The target is a bacterial KOW domain-containing protein: MPLRQTEVNRILGKVDELAESDEEIVIPFIVGEAVKVMDGPFNGFSGTIEEVNEEKKKLKVMVKIFGRRTPLDLSFMQVEKEQ

The starting binder is this nanobody, numbered sequentially along the chain: EVQLVESGGGVVQPGGSLRLSCAASGFTFSDYWLYWYRQAAGIERELIASINSDGDALYVDSVKGRFTISRDNSENTMYLQMNSLRAEDTGLYYCAKDGDDDDPGTFVTDPDDLVWGQGTLVTVSS

Structure prediction before any mutation:
């Protein structure tokens, strides 16, 4: 019975508005999302998340370079979600 | 066991050229991305060039147009041709490969995940 964020807010009510765990809200990365590389030799490249390691805070991001898909091993801090 | 041995460093005047070599053993050389890093005194090692299994090369802006990375898979050797050398190119030059044998096509961005040679010294001085 896992609850989603919207249901958690409704059940807990006022506790969520206290921003108790909040100033560093990190939007989780999900396989399939588009990201932009913000650091390193591929700065400015766009790619798609293929794997997420939440424990180590690392991603495998697939970018296309030289006309082929190339996996990059990146940290969460090296990417930004694309909107 | 993986071994990477750099050679070809030396003293050269500004505007000069050097060719570095990285002799490799202990892994399937042709499968891996390979990297050249350099380290100036008092600074962390910085990536300067890399090359994939097909020979496609990437360069940082500071060396693009001046340095050429290449590989000879039949001799298990990677090269760095350095032209138009400048004083800021002075440093210890290292070759590296991914330390993880399970995914040789992955580009490794974390230096802590690499296996390193001992380095070869390049000094650009008039």
């Amino acid at each position: 019975m896992p609850l989603r964020q919207t249901e958690v807010n409704r059940i807990l009510g006022k506790v969520d508005e206290l921003a108790e765990s909040d100033e560093e809200i990190v939007i989780p990365f999900i396989v399939g999302e588009a990201v932009k590389v913000m650091d390193g030799p591929f700065n400015g490249f766009s790619g798609t998340i293929e794997e997420v390691n939440e424990e180590k805070k690392k991603l495998k991001v697939m970018v296309k370079i030289f006309g082929r898909r190339t996996p990059l091993d990146l940290s969460f801090m090296q990417v930004e979600k694309e909107q | 066991e993986v071994q990477l041995v750099e050679s070809g460093g030396g003293v050269v005047q500004p505007g000069g050229s050097l060719r570095l070599s990285c002799a490799a053993s202990g892994f399937t050389f042709s499968d891996y991305w390979l990297y050249w890093y350099r380290q100036a005194a008092g600074i962390e090692r910085e990536l300067i060039a890399s090359i994939n299994s097909d020979g496609d090369a990437l360069y940082v802006d500071s060396v693009k147009g001046r340095f050429t990375i290449s590989r000879d898979n039949s001799e298990n050797t990677m090269y760095l041709q350095m032209n138009s050398l400048r004083a800021e190119d002075t440093g210890l030059y290292y070759c590296a490969k991914d330390g993880d044998d399970d995914d040789p096509g992955t580009f490794v961005t974390d230096p802590d995940d690499l296996v390193w040679g001992q380095g070869t010294l390049v000094t650009v001085s008039s």

Every structure here is computed, and every verdict on binding is a prediction from a modelled interface, not a measurement.

We begin with L58F, in the binder's CDR2, and the modelled interaction gets stronger. Leucine lies against the target's Phe42 and Phe66; phenylalanine keeps both and also reaches Pro41 and Ile65. The larger ring probably covers this hydrophobic patch more fully. Nearby, the binder's Trp33 shifts from target Thr70 to Phe42. This variant becomes the reference, the design we build on and compare against.

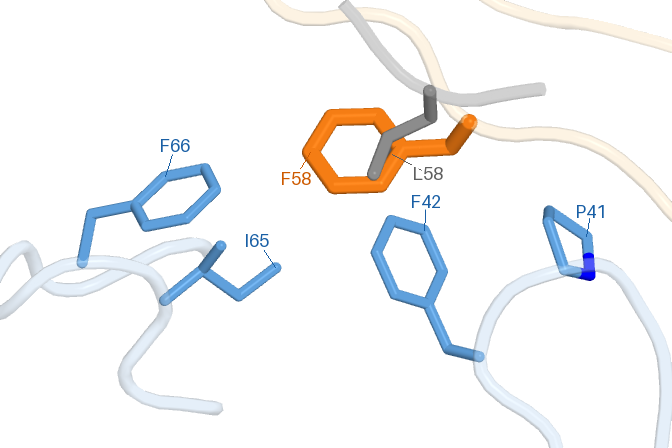
L58F, with the old side chain in gray, the new one in orange, and target Pro41, Phe42, Ile65 and Phe66 in blue. Throughout, dashed lines are the polar contacts of just the one model drawn; a bond that most other predictions lack is treated as absent in the text.

Next comes F107I, in CDR3, a large predicted loss. Phe107 nestles against the target's Pro41, Phe42 and Leu72, while its backbone hydrogen-bonds to the backbone of target Pro71 and Asp73. With isoleucine, the binder cannot be placed reliably. A shorter, branched side chain seems a poor substitute for the ring.

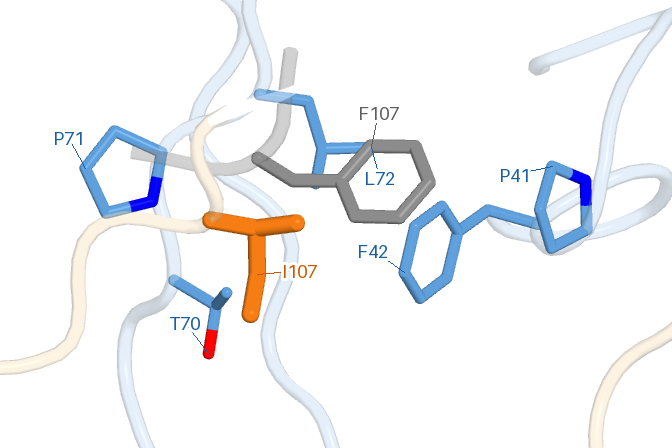
F107I among target Pro41, Phe42, Thr70, Pro71 and Leu72.

One position along, V108P scores far below the reference. Valine only grazes target Asp73, yet the proline variant has no convincing binding geometry. Proline restricts the backbone, so it may disturb the hydrogen bonds made by the binder's neighboring Phe107.

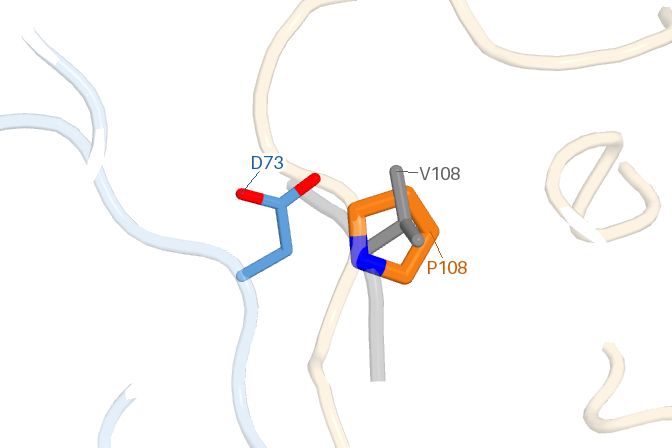
V108P laid onto the reference pose, near target Asp73.

D110L, also in CDR3, is expected to hurt badly. Asp110 rests against the target's Lys58 and forms a salt bridge with it. Leucine has no charge to offer that lysine, which may be why the arrangement of the complex becomes uncertain.

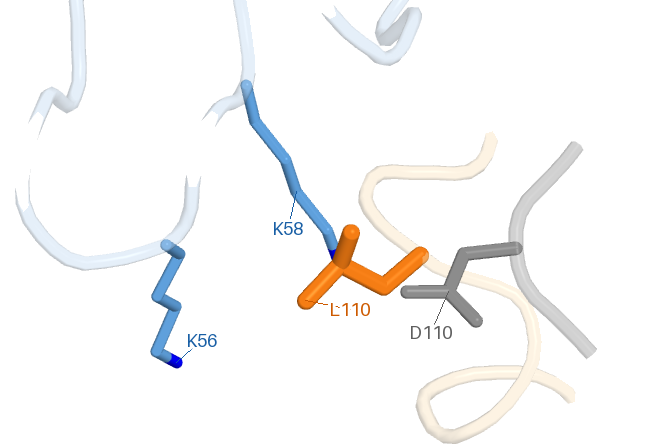
D110L laid onto the reference pose, with target Lys56 and Lys58.

What about D110N? It too comes out far behind in the prediction, without a dependable pose. Asparagine keeps roughly the size and shape of aspartate but cannot form the salt bridge to target Lys58, which points to charge as the important property.

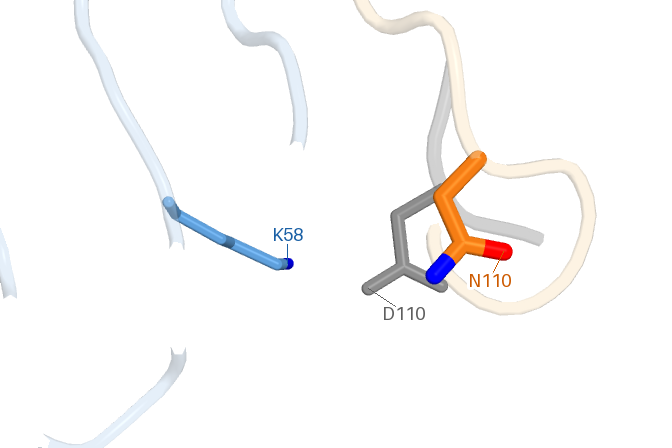
D110N beside target Lys58.

Back in CDR2, Y59A weakens the modelled interaction. Tyrosine and alanine both just brush the target's Pro41, and the binder's Val60 actually gains a contact with that proline. The contacts do not explain this loss.

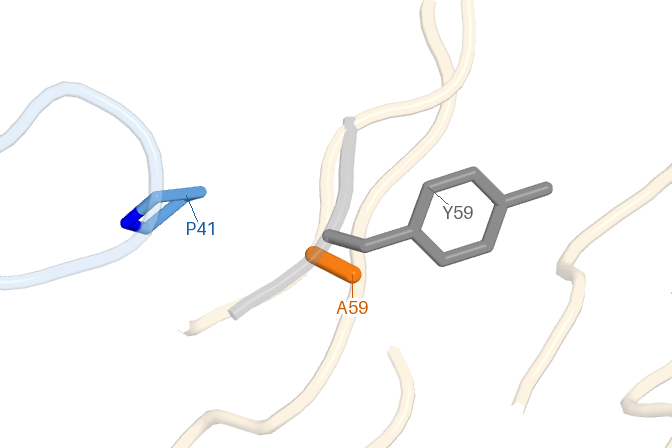
Y59A near target Pro41.

In the same loop, S50R brings a steep predicted loss. The small serine sits at the fringe of target Pro41, and with arginine no clear docking emerges. There may be too little room for a long, charged side chain beside this nonpolar surface.

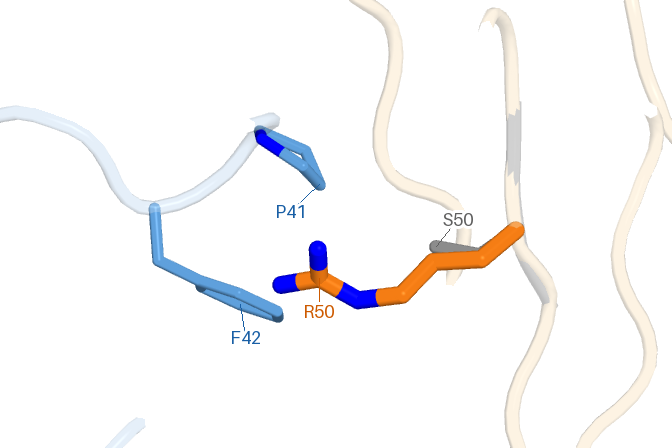
S50R laid onto the reference pose, with target Pro41 and Phe42.

The CDR3 mutation T106M scores about level with the reference. Methionine keeps threonine's contacts with target Pro71 and Asp73 and adds Lys60, but the binder's Asp103 loses its salt bridge to that lysine. The two changes plausibly cancel, and the mutation is not carried forward.

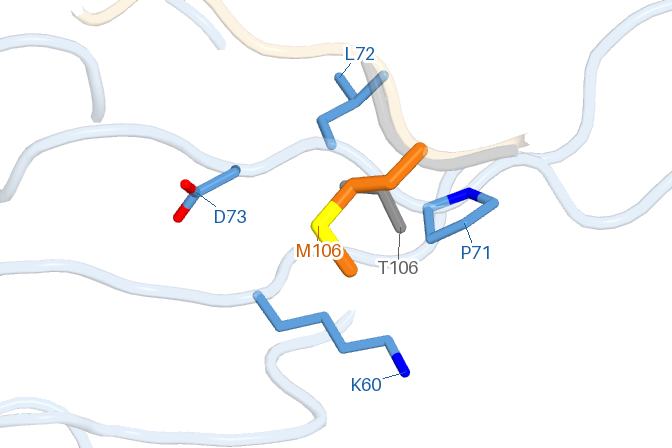
T106M with target Lys60, Pro71, Leu72 and Asp73.

Next door, F107E makes the modelled interaction much weaker. The ring that met the target's Pro41, Phe42 and Leu72 gives way to a carboxylate, and the binder's placement becomes doubtful. Burying a charge there is probably costly, though isoleucine's result suggests that losing the ring is damaging in itself.

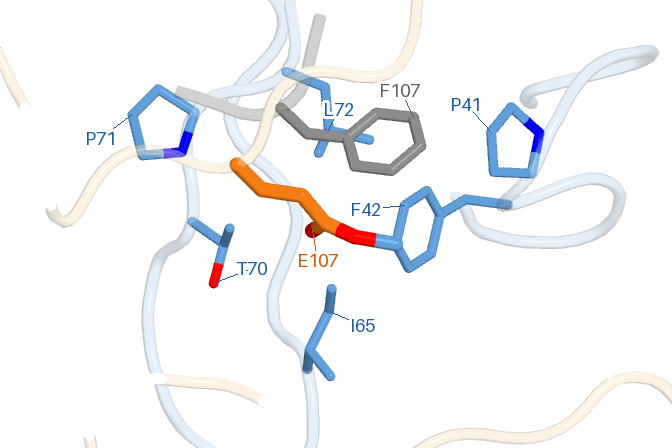
F107E among target Pro41, Phe42, Ile65, Thr70, Pro71 and Leu72.

With D103I, earlier in CDR3, the variant falls far behind in the prediction. Aspartate pairs with the target's Lys60; isoleucine cannot, and no trustworthy complex results. The methionine variant gave up this same bridge without a net cost, so the trouble here may be losing it with nothing in return.

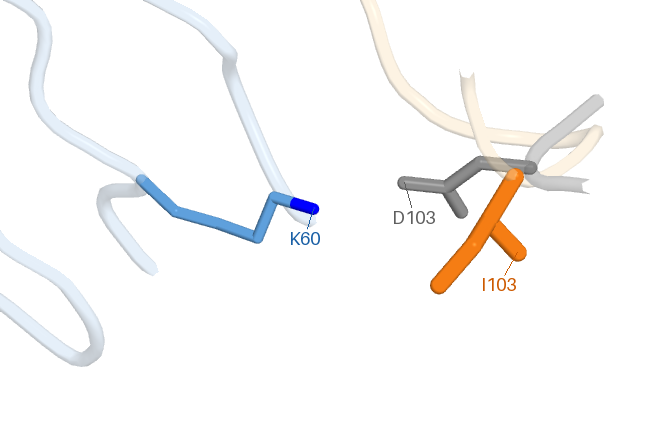
D103I beside target Lys60.

Further along the loop, D110S scores far below the reference and leaves the pose unresolved. Serine is polar, but short and neutral. Three different uncharged replacements now share an outcome, supporting the inference that this reference needs an acid facing target Lys58.

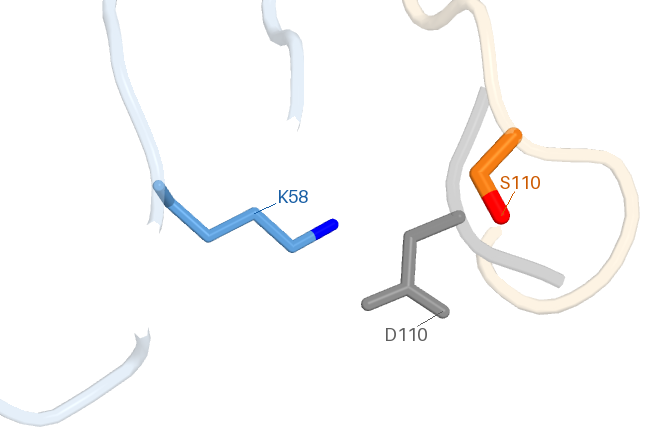
D110S beside target Lys58.

Still in CDR3, T106Y is expected to hurt a great deal. Threonine lies over the target's Pro71 and Asp73, whereas the tyrosine variant finds no well-defined fit. Since flexible methionine is tolerated, the rigid bulk of the ring is a likelier problem than length alone.

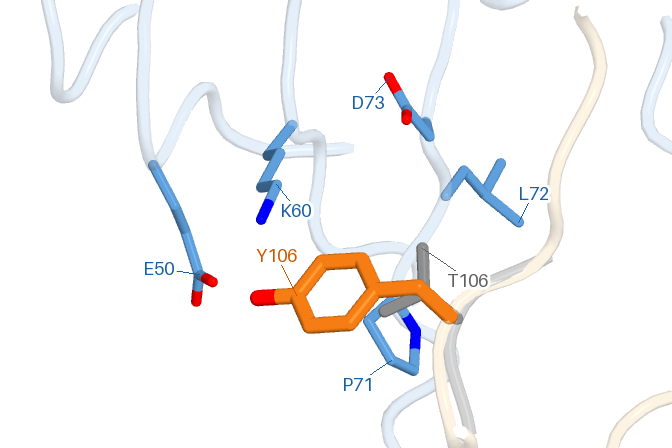
T106Y with target Glu50, Lys60, Pro71, Leu72 and Asp73.

Turning to CDR1, W33V gives a large predicted loss. Tryptophan leans on target Phe42, and with valine the complex is too uncertain to read. Valine is hydrophobic too, but may be too short to reach the target's aromatic residues.

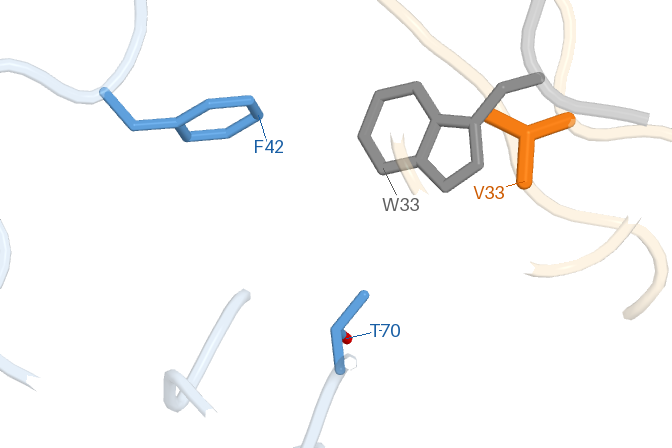
W33V near target Phe42 and Thr70.

G105N, in CDR3, comes out behind in the prediction. Neither residue does more than skim target Pro71. Elsewhere, binder Trp33 gains a contact with target Thr70, while binder Asp56 loses its contact with target Phe66. Replacing a flexible glycine may alter how the loops sit.

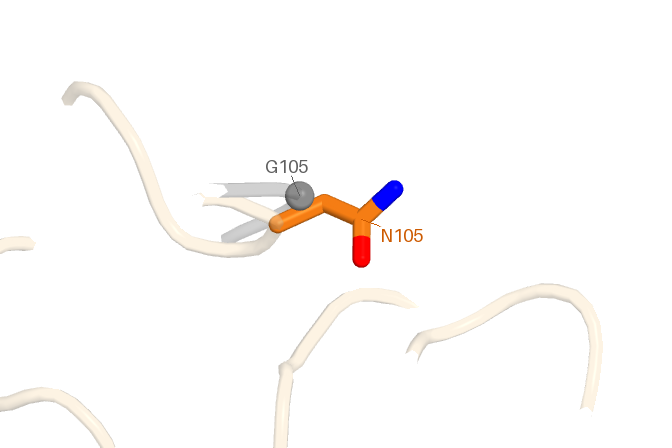
G105N in close-up, with no target residue near enough to draw.

The CDR2 variant D56V scores below the reference. Aspartate lies against the target's Phe66, a neighbor that might seem to suit valine, yet the new complex cannot be modelled with confidence. The contacts offer no clear reason.

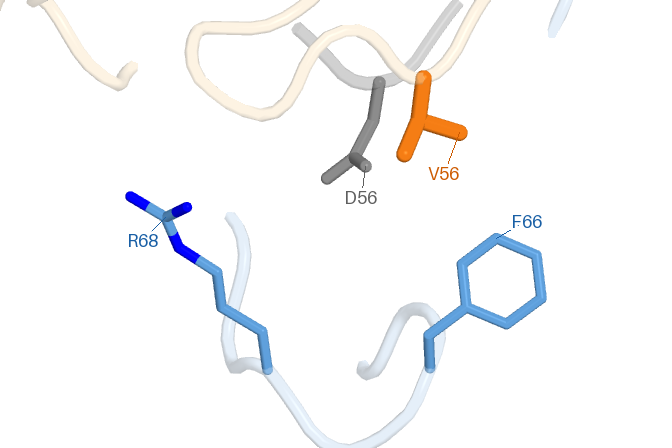
D56V with target Phe66 and Arg68.

Nearby in CDR2, D54E is expected to help. Aspartate forms a salt bridge with the target's Arg68; glutamate, one methylene longer, instead lies alongside that arginine. The extra reach may allow a more comfortable fit, though the contacts alone do not say why this trade is favorable. The reference is now L58F/D54E.

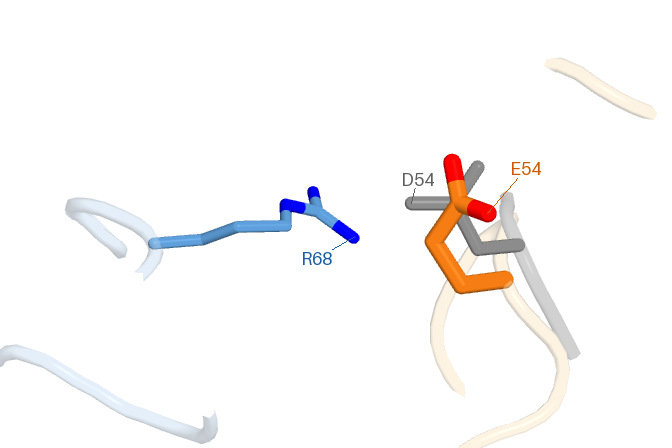
D54E beside target Arg68.

On this new background, the CDR3 mutation F107I returns, and the modelled interaction again gets far weaker. Phenylalanine still meets target Pro41, Phe42 and Leu72, and isoleucine again leaves no credible pose. The change in CDR2 apparently does nothing to relieve the dependence on this ring.

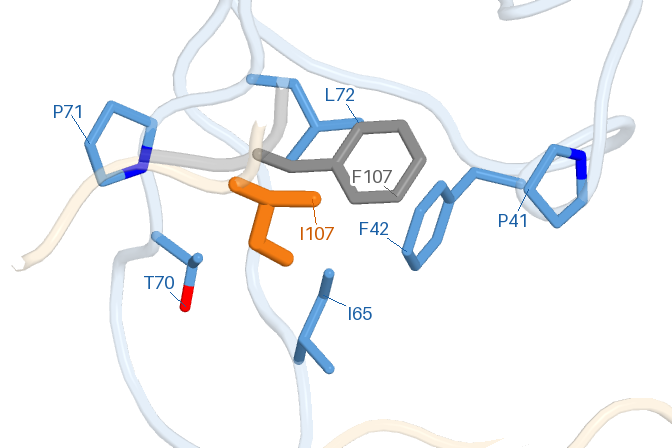
F107I among target Pro41, Phe42, Ile65, Thr70, Pro71 and Leu72.

A57T, in CDR2, produces a heavy predicted loss. Alanine has no persistent contact with the target, and the threonine variant cannot be positioned with any certainty, so contacts give no explanation. A branched side chain might distort the loop between the binder's Asp56 and Phe58.

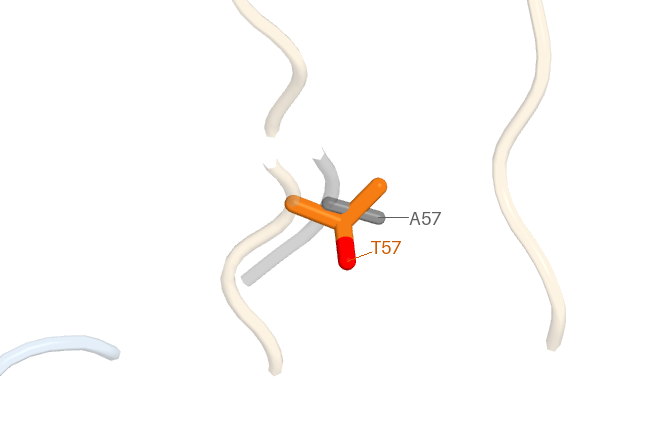
A57T laid onto the reference pose, with no target residue near enough to draw.

Now W33I, in CDR1, which comes out far ahead in the prediction. Where tryptophan touches target Phe42, isoleucine meets Phe66. The binder's Ser50 and Asn52 also close in on Phe66, and its Phe107 gains target Ile65. In exchange, binder Phe58 and Phe107 let go of target Pro41, and binder Val60 leaves target Gly40. Isoleucine may be small enough to let the loops gather around Phe66 while having the reach that valine lacks, although valine was tried without D54E. This mutation is kept.

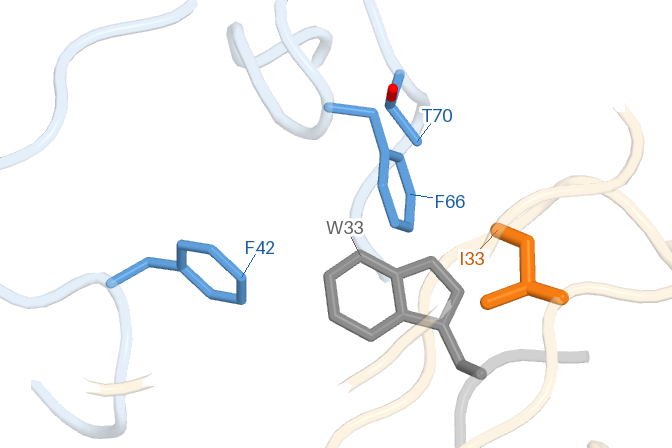
W33I with target Phe42, Phe66 and Thr70.

The best design overall is therefore W33I/D54E/L58F, with a confidently modelled interface and predicted binding far above the start: EVQLVESGGGVVQPGGSLRLSCAASGFTFSDYILYWYRQAAGIERELIASINSEGDAFYVDSVKGRFTISRDNSENTMYLQMNSLRAEDTGLYYCAKDGDDDDPGTFVTDPDDLVWGQGTLVTVSS

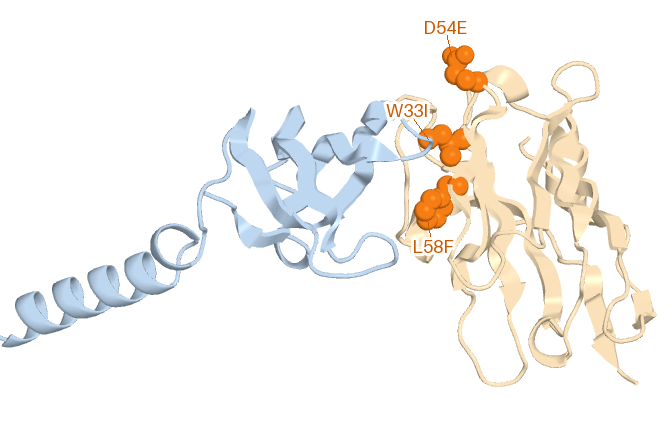
The whole final complex, with the target in pale blue, the binder in pale orange and the W33I/D54E/L58F side chains as orange spheres.

So what does this target want from a binder? The predictions favor close coverage of its hydrophobic patch, made up of Pro41, Phe42, Ile65, Phe66 and Leu72. On the binder, that means phenylalanine at 58 and 107 and isoleucine at 33, with Ser50, Asn52 and Asp56 helping to surround target Phe66. They also favor a CDR3 backbone that pairs, at position 107, with the target strand at Pro71 and Asp73, and either threonine or methionine beside it at 106.

Around that core, the predictions favor acidic binder residues. Asp103 pairs with target Lys60, and Asp113 with target Lys58. Glutamate at 54 and aspartate at 110 are preferred in their own comparisons, although neither shows a steady contact in the final model.

The changes to avoid, on these predictions, are removing the ring at binder position 107, neutralizing 103 or 110, putting valine at 33 or 56, and adding the bulk of arginine at 50 or tyrosine at 106. The binder's Ala57, Tyr59, Gly105 and Val108 also deserve caution: they touch the target little or not at all, yet the mutation tried at each weakens predicted binding.